Designing a minibinder against an archaeal AsnC/Lrp ligand binding domain

The starting design is a 70-residue minibinder that sets two strands and two helices against its target, an archaeal protein containing the ligand binding domain of AsnC/Lrp transcription regulators.

Target sequence: MPAAIVLVSCDVGKEDSVADELCSMQGVENVAIVYGAYDLVVKLSAETLEGLEGLIIRKLRMLPGIRTTVTLMVSRECPVR

Starting binder sequence: SRRRFYLGGRLSERPAEDAREFAREVLRLHRENPMTVEDGDPGGKTPEELVAEAVAAILELAEELAAEES

All structures and binding effects here are computational predictions, not experimental measurements.

The binder's first strand pairs with the backbone of target Val31 and Ile33, and its second with that of target Thr71 and Met73. Its helices cover a hydrophobic sheet surface that includes target Ile5, Leu7, Ala32 and Val41. Salt bridges join binder Arg4, Glu25 and Asp39 to target Asp16, Lys43 and Arg61, respectively.

Each design modifies the parent sequence, meaning the best one so far. Residues belong to the binder unless marked as the target's.

1. If Val37Leu and Glu53Asp are applied to the binder, predicted binding stays flat. On the second strand, leucine only grazes target Val70, Thr71 and Leu72, as valine does. The shorter Asp53 gives up marginal contact with target Ala37 and Tyr38. The starting design remains the parent.

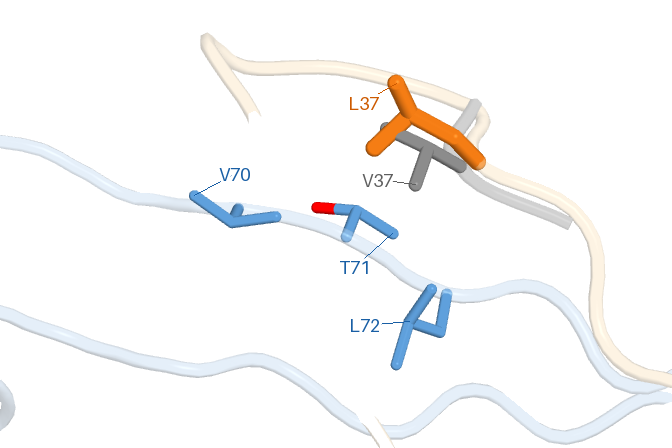
Val37Leu beside target Val70, Thr71 and Leu72, with the old side chain gray, the new one orange and target residues blue. The close-ups each come from a single predicted structure, whose polar contacts are dashed; a bond that most other predictions lack is treated as absent in the text.

2. The Arg4Leu, Glu25Gln, Pro34Trp and Met35Glu variant is predicted to show weaker binding than the parent sequence. The salt bridges to target Asp16 and Lys43 disappear. Met35 nestles among target Ile5, Leu72, Met73 and Val74, whereas glutamate meets only target Ser75, plausibly because charge suits that greasy patch poorly. Although Trp34 reaches target Leu72, the second strand loses backbone hydrogen bonds.

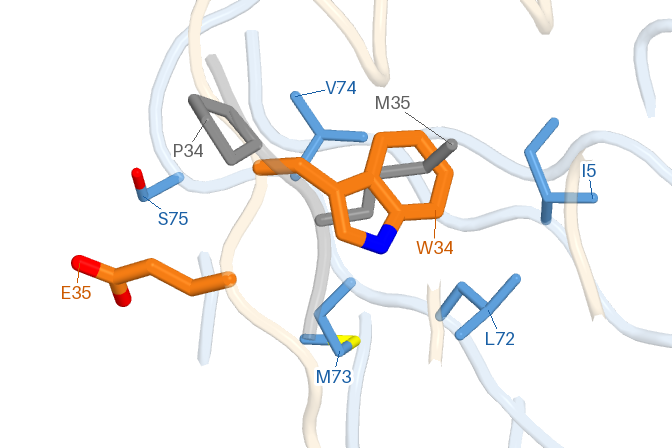
Met35Glu and Pro34Trp with target Ile5, Leu72, Met73, Val74 and Ser75.

3. Leu7Arg, Thr36Arg, Glu38Thr and Ile58Val in the binder are expected to raise affinity for the target. The contacts do not explain the gain: position 7 stays peripheral, 36 and 38 keep their backbone bonds to target Met73 and Thr71, and 58 still rests on target Val41. Removing Glu38 may ease repulsion from target Glu53. This design becomes the parent sequence.

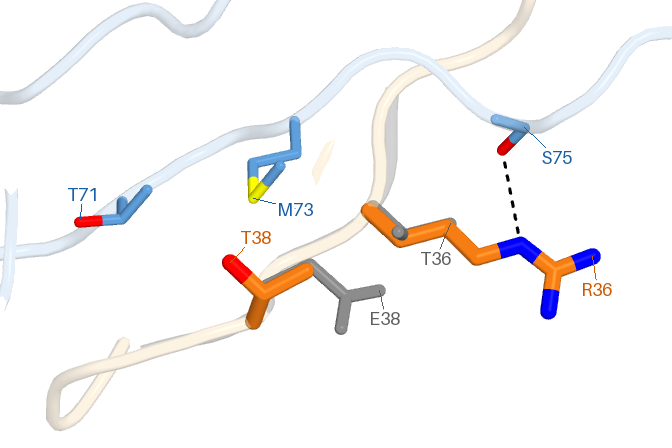
Thr36Arg and Glu38Thr with target Thr71, Met73 and Ser75.

4. The Met35Asn and Asp41Val variant's modelled grip on the target is looser than before. Short, polar asparagine abandons methionine's hydrophobic patch around target Ile5 and Leu72. That seems the likelier cause, since loop position 41 loses only faint contact with target Thr69 and Val70. Neither substitution is kept.

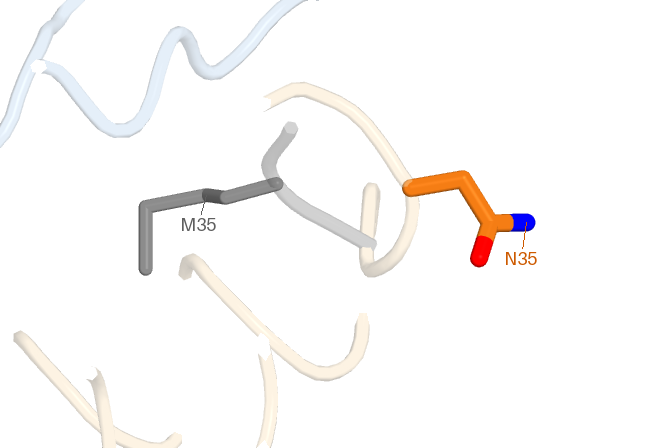
Met35Asn, with the old binder laid onto the new pose.

5. The Arg2Pro, Arg36Thr, Val37Ile and Thr38Leu variant looks, in prediction, like neither a better nor a worse binder than the parent sequence. Leu38 adds packing against target Glu53 and Thr71, while Pro2 forfeits a salt bridge to target Asp16. Positions 36 and 37 keep their contacts. The effects may cancel or simply be small, and the parent stands.

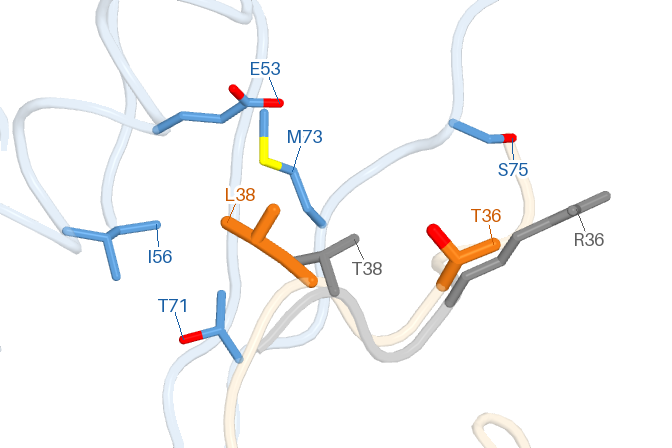
Thr38Leu and Arg36Thr with target Glu53, Ile56, Thr71, Met73 and Ser75.

6. The substitutions are Val58Ile and Leu61Asn, and the predicted effect is a looser hold. On the second helix, position 58 keeps touching target Val41, but Asn61 only skims target Ala32 and Val34, which leucine covers. A polar amide is probably a poor partner for these nonpolar side chains. The pair is dropped.

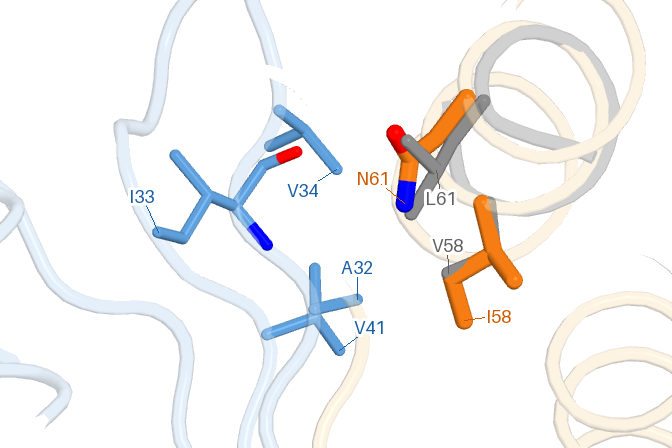
Leu61Asn and Val58Ile with target Ala32, Ile33, Val34 and Val41.

7. If Val26Leu and Arg36Ser are applied, predicted binding goes down. Leu26 still meets target Ile5 and Ser36 retains the backbone bond to target Met73, but Phe22 loses contact with target Ile5. Leucine might crowd its helical neighbour, though the contacts leave the cause unclear. The parent is retained.

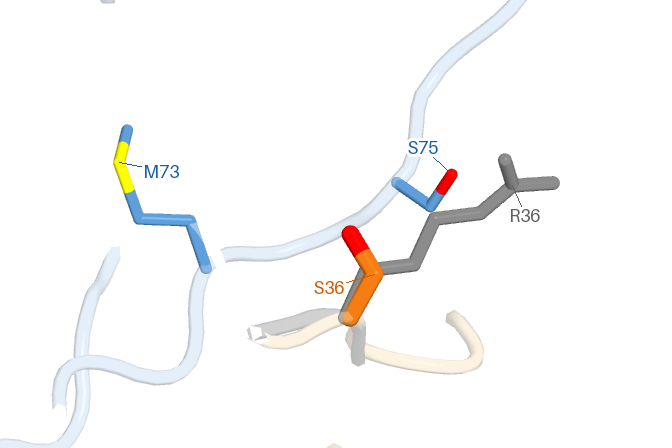
Arg36Ser with target Met73 and Ser75.

8. The Arg4Asn, Tyr6Phe, Glu25Ile and Ala54Tyr variant is expected to bind more weakly than the parent sequence. The first strand stays paired, Phe6 adds target Ile33, and Tyr54 extends beyond target Val41 to target Ile5, Leu7 and Leu72. Ile25, however, cannot form the salt bridge to target Lys43. That loss, or crowding by tyrosine, may outweigh the added packing.

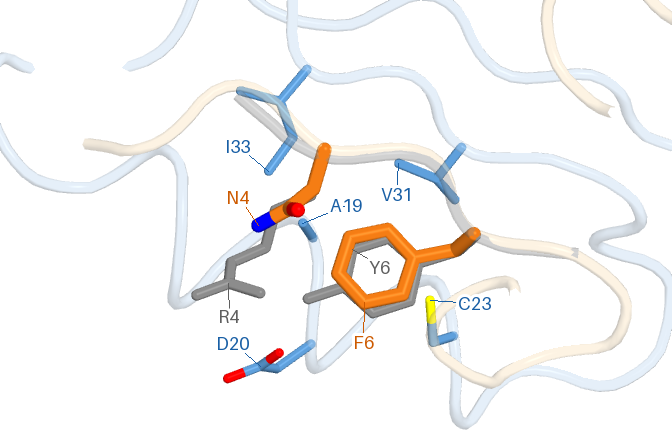
Tyr6Phe and Arg4Asn with target Ala19, Asp20, Cys23, Val31 and Ile33.

9. Arg4Glu, Phe22Ile, Leu50Met and Ala54Met are expected to lower affinity sharply. From the first helix, Phe22 spans target Ile5, Asn30, Ala32, Val41 and Lys43, whereas isoleucine reaches only target Asn30. Losing the broad ring probably matters most, since Glu4 keeps its backbone bond and both methionines gain hydrophobic contacts. None is carried forward.

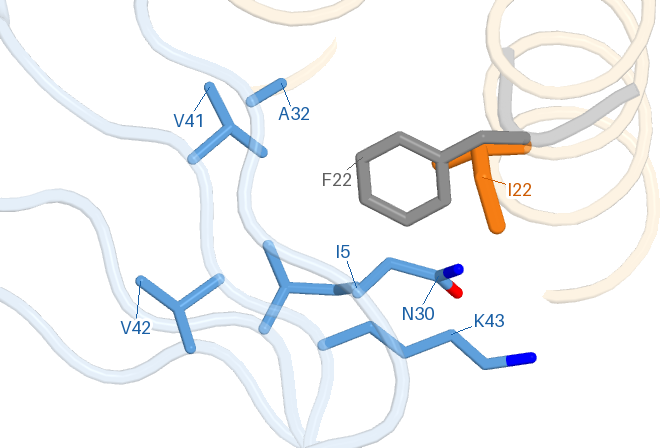
Phe22Ile with target Ile5, Asn30, Ala32, Val41 and Lys43.

10. The Glu25Arg and Val51Met variant's computed grip is looser than the parent's. Reversing the charge at 25 breaks the salt bridge to target Lys43 and may introduce repulsion. Met51 settles against target Ile5 and Leu72, and Leu29 also gains target Ile5, but Phe22 and Met35 lose it. The new packing thus seems to displace existing contacts.

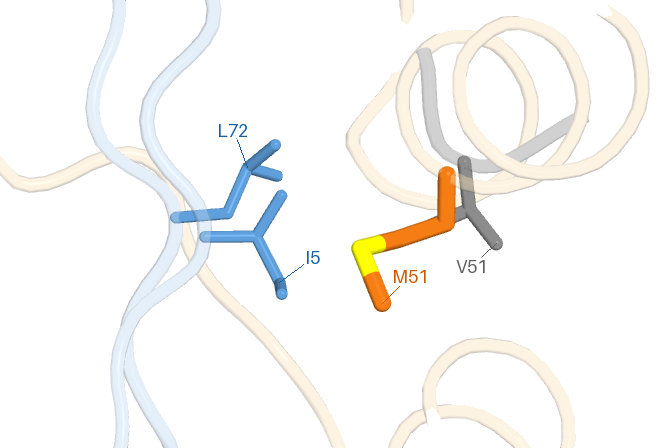
Val51Met with target Ile5 and Leu72.

11. The Arg2Pro, Arg36Thr, Val37Ile and Pro42Ala variant looks, as modelled, no better or worse than the parent sequence. Arg2's salt bridge to target Asp16 goes, and Asp41 gains a backbone bond to target Thr69. Position 36 binds through its backbone, while 37 and 42 merely brush the target, which may explain the tolerance. The parent stays.

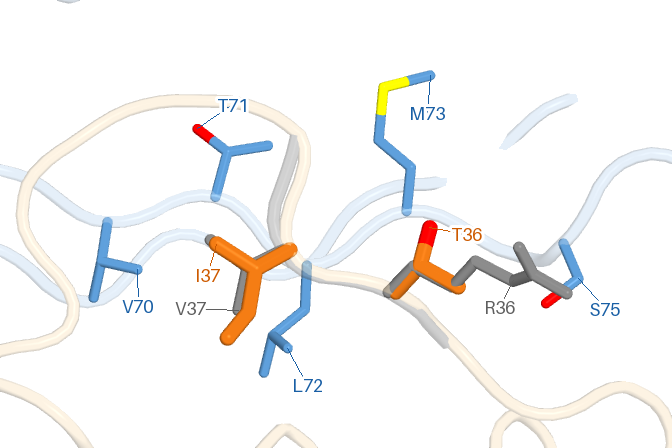
Arg36Thr and Val37Ile with target Val70, Thr71, Leu72 and Met73.

12. With Arg3Lys, Phe22Ile, Val58Tyr and Leu61Phe, the predicted hold is far looser. Ile22 again retains only target Asn30. Lys3 loses target Val34, and Phe61 fails to reproduce leucine's fit against target Ala32 and Val34. Tyr58 adds a hydrogen bond to target Asn30 and contact with target Ala32, apparently too little to compensate. The repeated large drop points to Phe22 without isolating it.

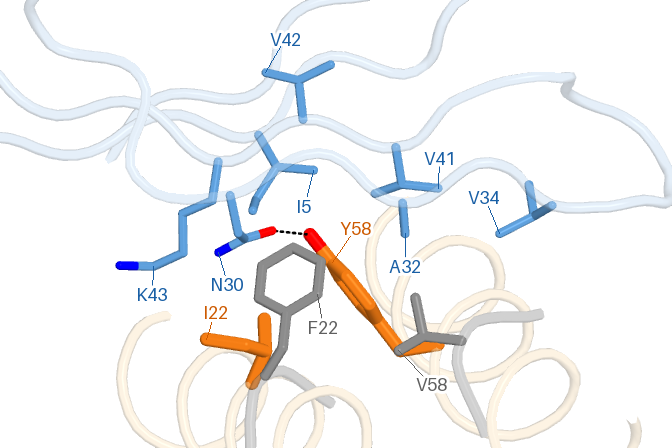
Phe22Ile and Val58Tyr with target Ile5, Asn30, Ala32, Val34, Val41 and Lys43.

13. If Gly9Val and Asp39Asn are applied, computed binding stays level. Asn39 replaces the salt bridge to target Arg61 with a hydrogen bond and remains paired with target Thr71, suggesting that a neutral polar group suffices. Position 9 loses only glancing contacts. Phe22 parts from target Ile5, here without an overall penalty. The parent is unchanged.

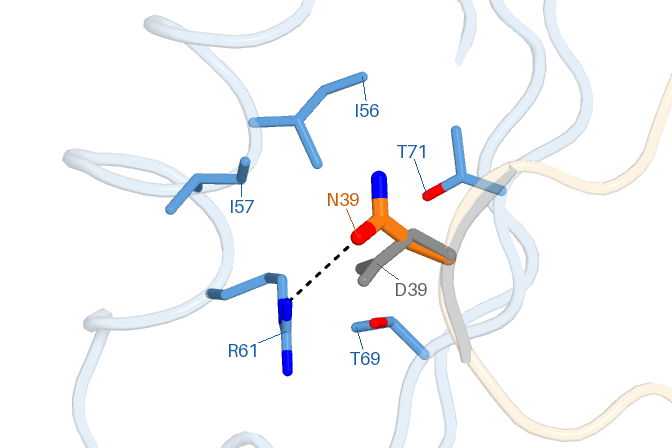
Asp39Asn with target Ile56, Ile57, Arg61, Thr69 and Thr71.

14. The Arg2Tyr and Ala54Val variant is predicted to bind on par with the parent sequence. Val54 adds contact with target Leu7, but Val58 leaves target Val41, perhaps an even exchange. Arg2's salt bridge to target Asp16 again appears dispensable. Neither substitution is adopted.

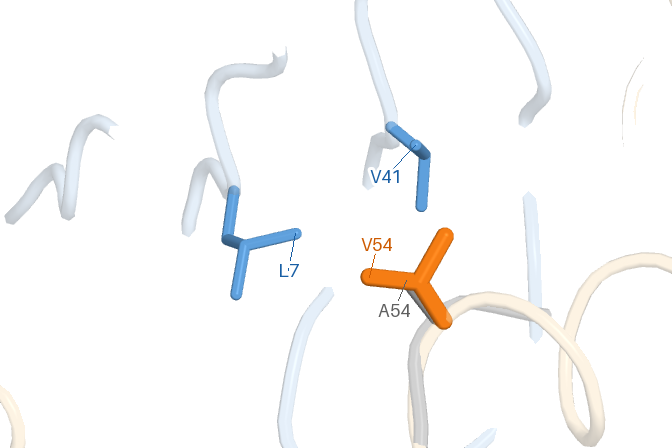
Ala54Val with target Leu7 and Val41.

15. Arg4Gln and Ala54Gln are expected to leave affinity intact. Gln4 preserves the bond to target Ile33, which uses backbone atoms. Gln54 reaches target Leu7 as well as target Val41, and Tyr6 gains packing while Asp39 loses some. These shifts bring no evident net benefit, so the parent stands.

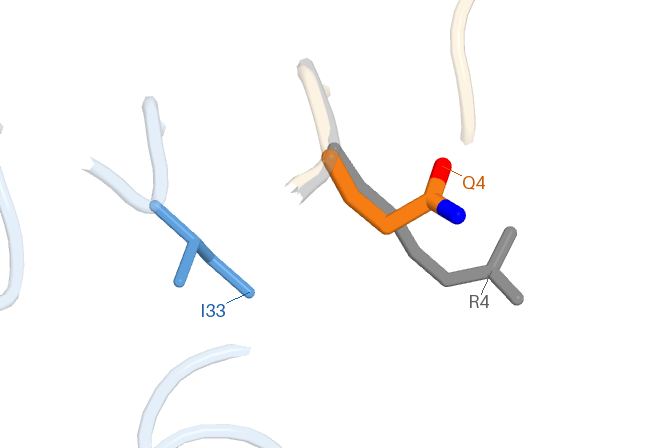
Arg4Gln with target Ile33.

16. The Asn33Arg and Thr38Tyr variant's predicted grip is tighter than before. Arg33 keeps contact with target Val74 and adds packing and a backbone hydrogen bond with target Ser75. Tyr38 preserves strand pairing and contact with target Met73, while its ring also lies against target Glu53, Ile56 and Thr71. Together they plausibly secure both ends of the second strand, and both are kept.

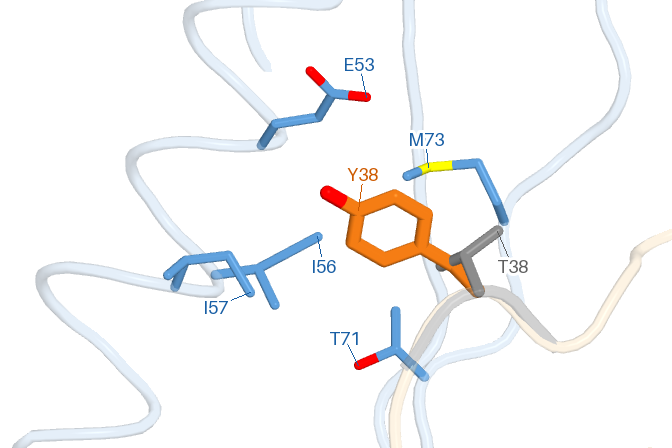
Thr38Tyr with target Glu53, Ile56, Ile57, Thr71 and Met73.

Design 16 is the best overall and is predicted to bind better than the start, from which it differs by Leu7Arg, Asn33Arg, Thr36Arg, Glu38Tyr and Ile58Val.

Final binder sequence: SRRRFYRGGRLSERPAEDAREFAREVLRLHRERPMRVYDGDPGGKTPEELVAEAVAAVLELAEELAAEES

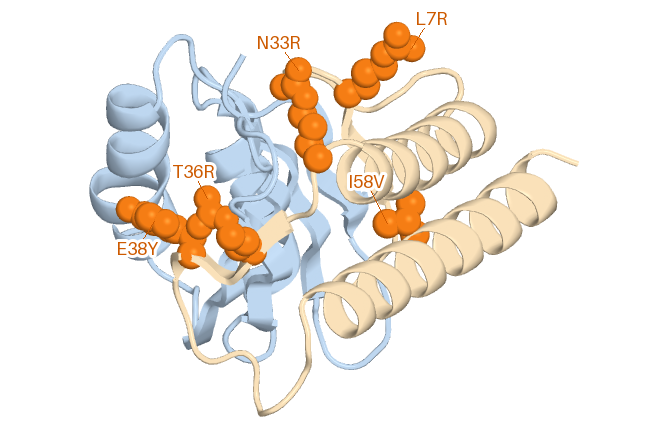
The final complex, with the target pale blue, the binder pale orange and side chains that differ from the start as orange spheres.

The predictions favor a binder that pairs with both target strands, around target Val31 and Thr71, and covers the sheet between them with hydrophobic side chains: an aromatic ring at 22, methionine at 35 and leucine at 61. They also favor glutamate at 25 facing target Lys43, and tyrosine at 38 together with arginine at 33. Because substitutions come in groups, each individual assignment is an inference.

Positions 2 and 37 appear tolerant, 39 accepts asparagine, and 54 accepts valine or glutamine. The changes to avoid are those that accompany weaker predicted binding: removing the ring at 22, placing polar residues at 35 or 61, and losing the negative charge at 25. Enlarging 26 or 51, or placing tyrosine or methionine at 54, also deserves caution, since more bulk over the sheet does not reliably improve the modelled fit.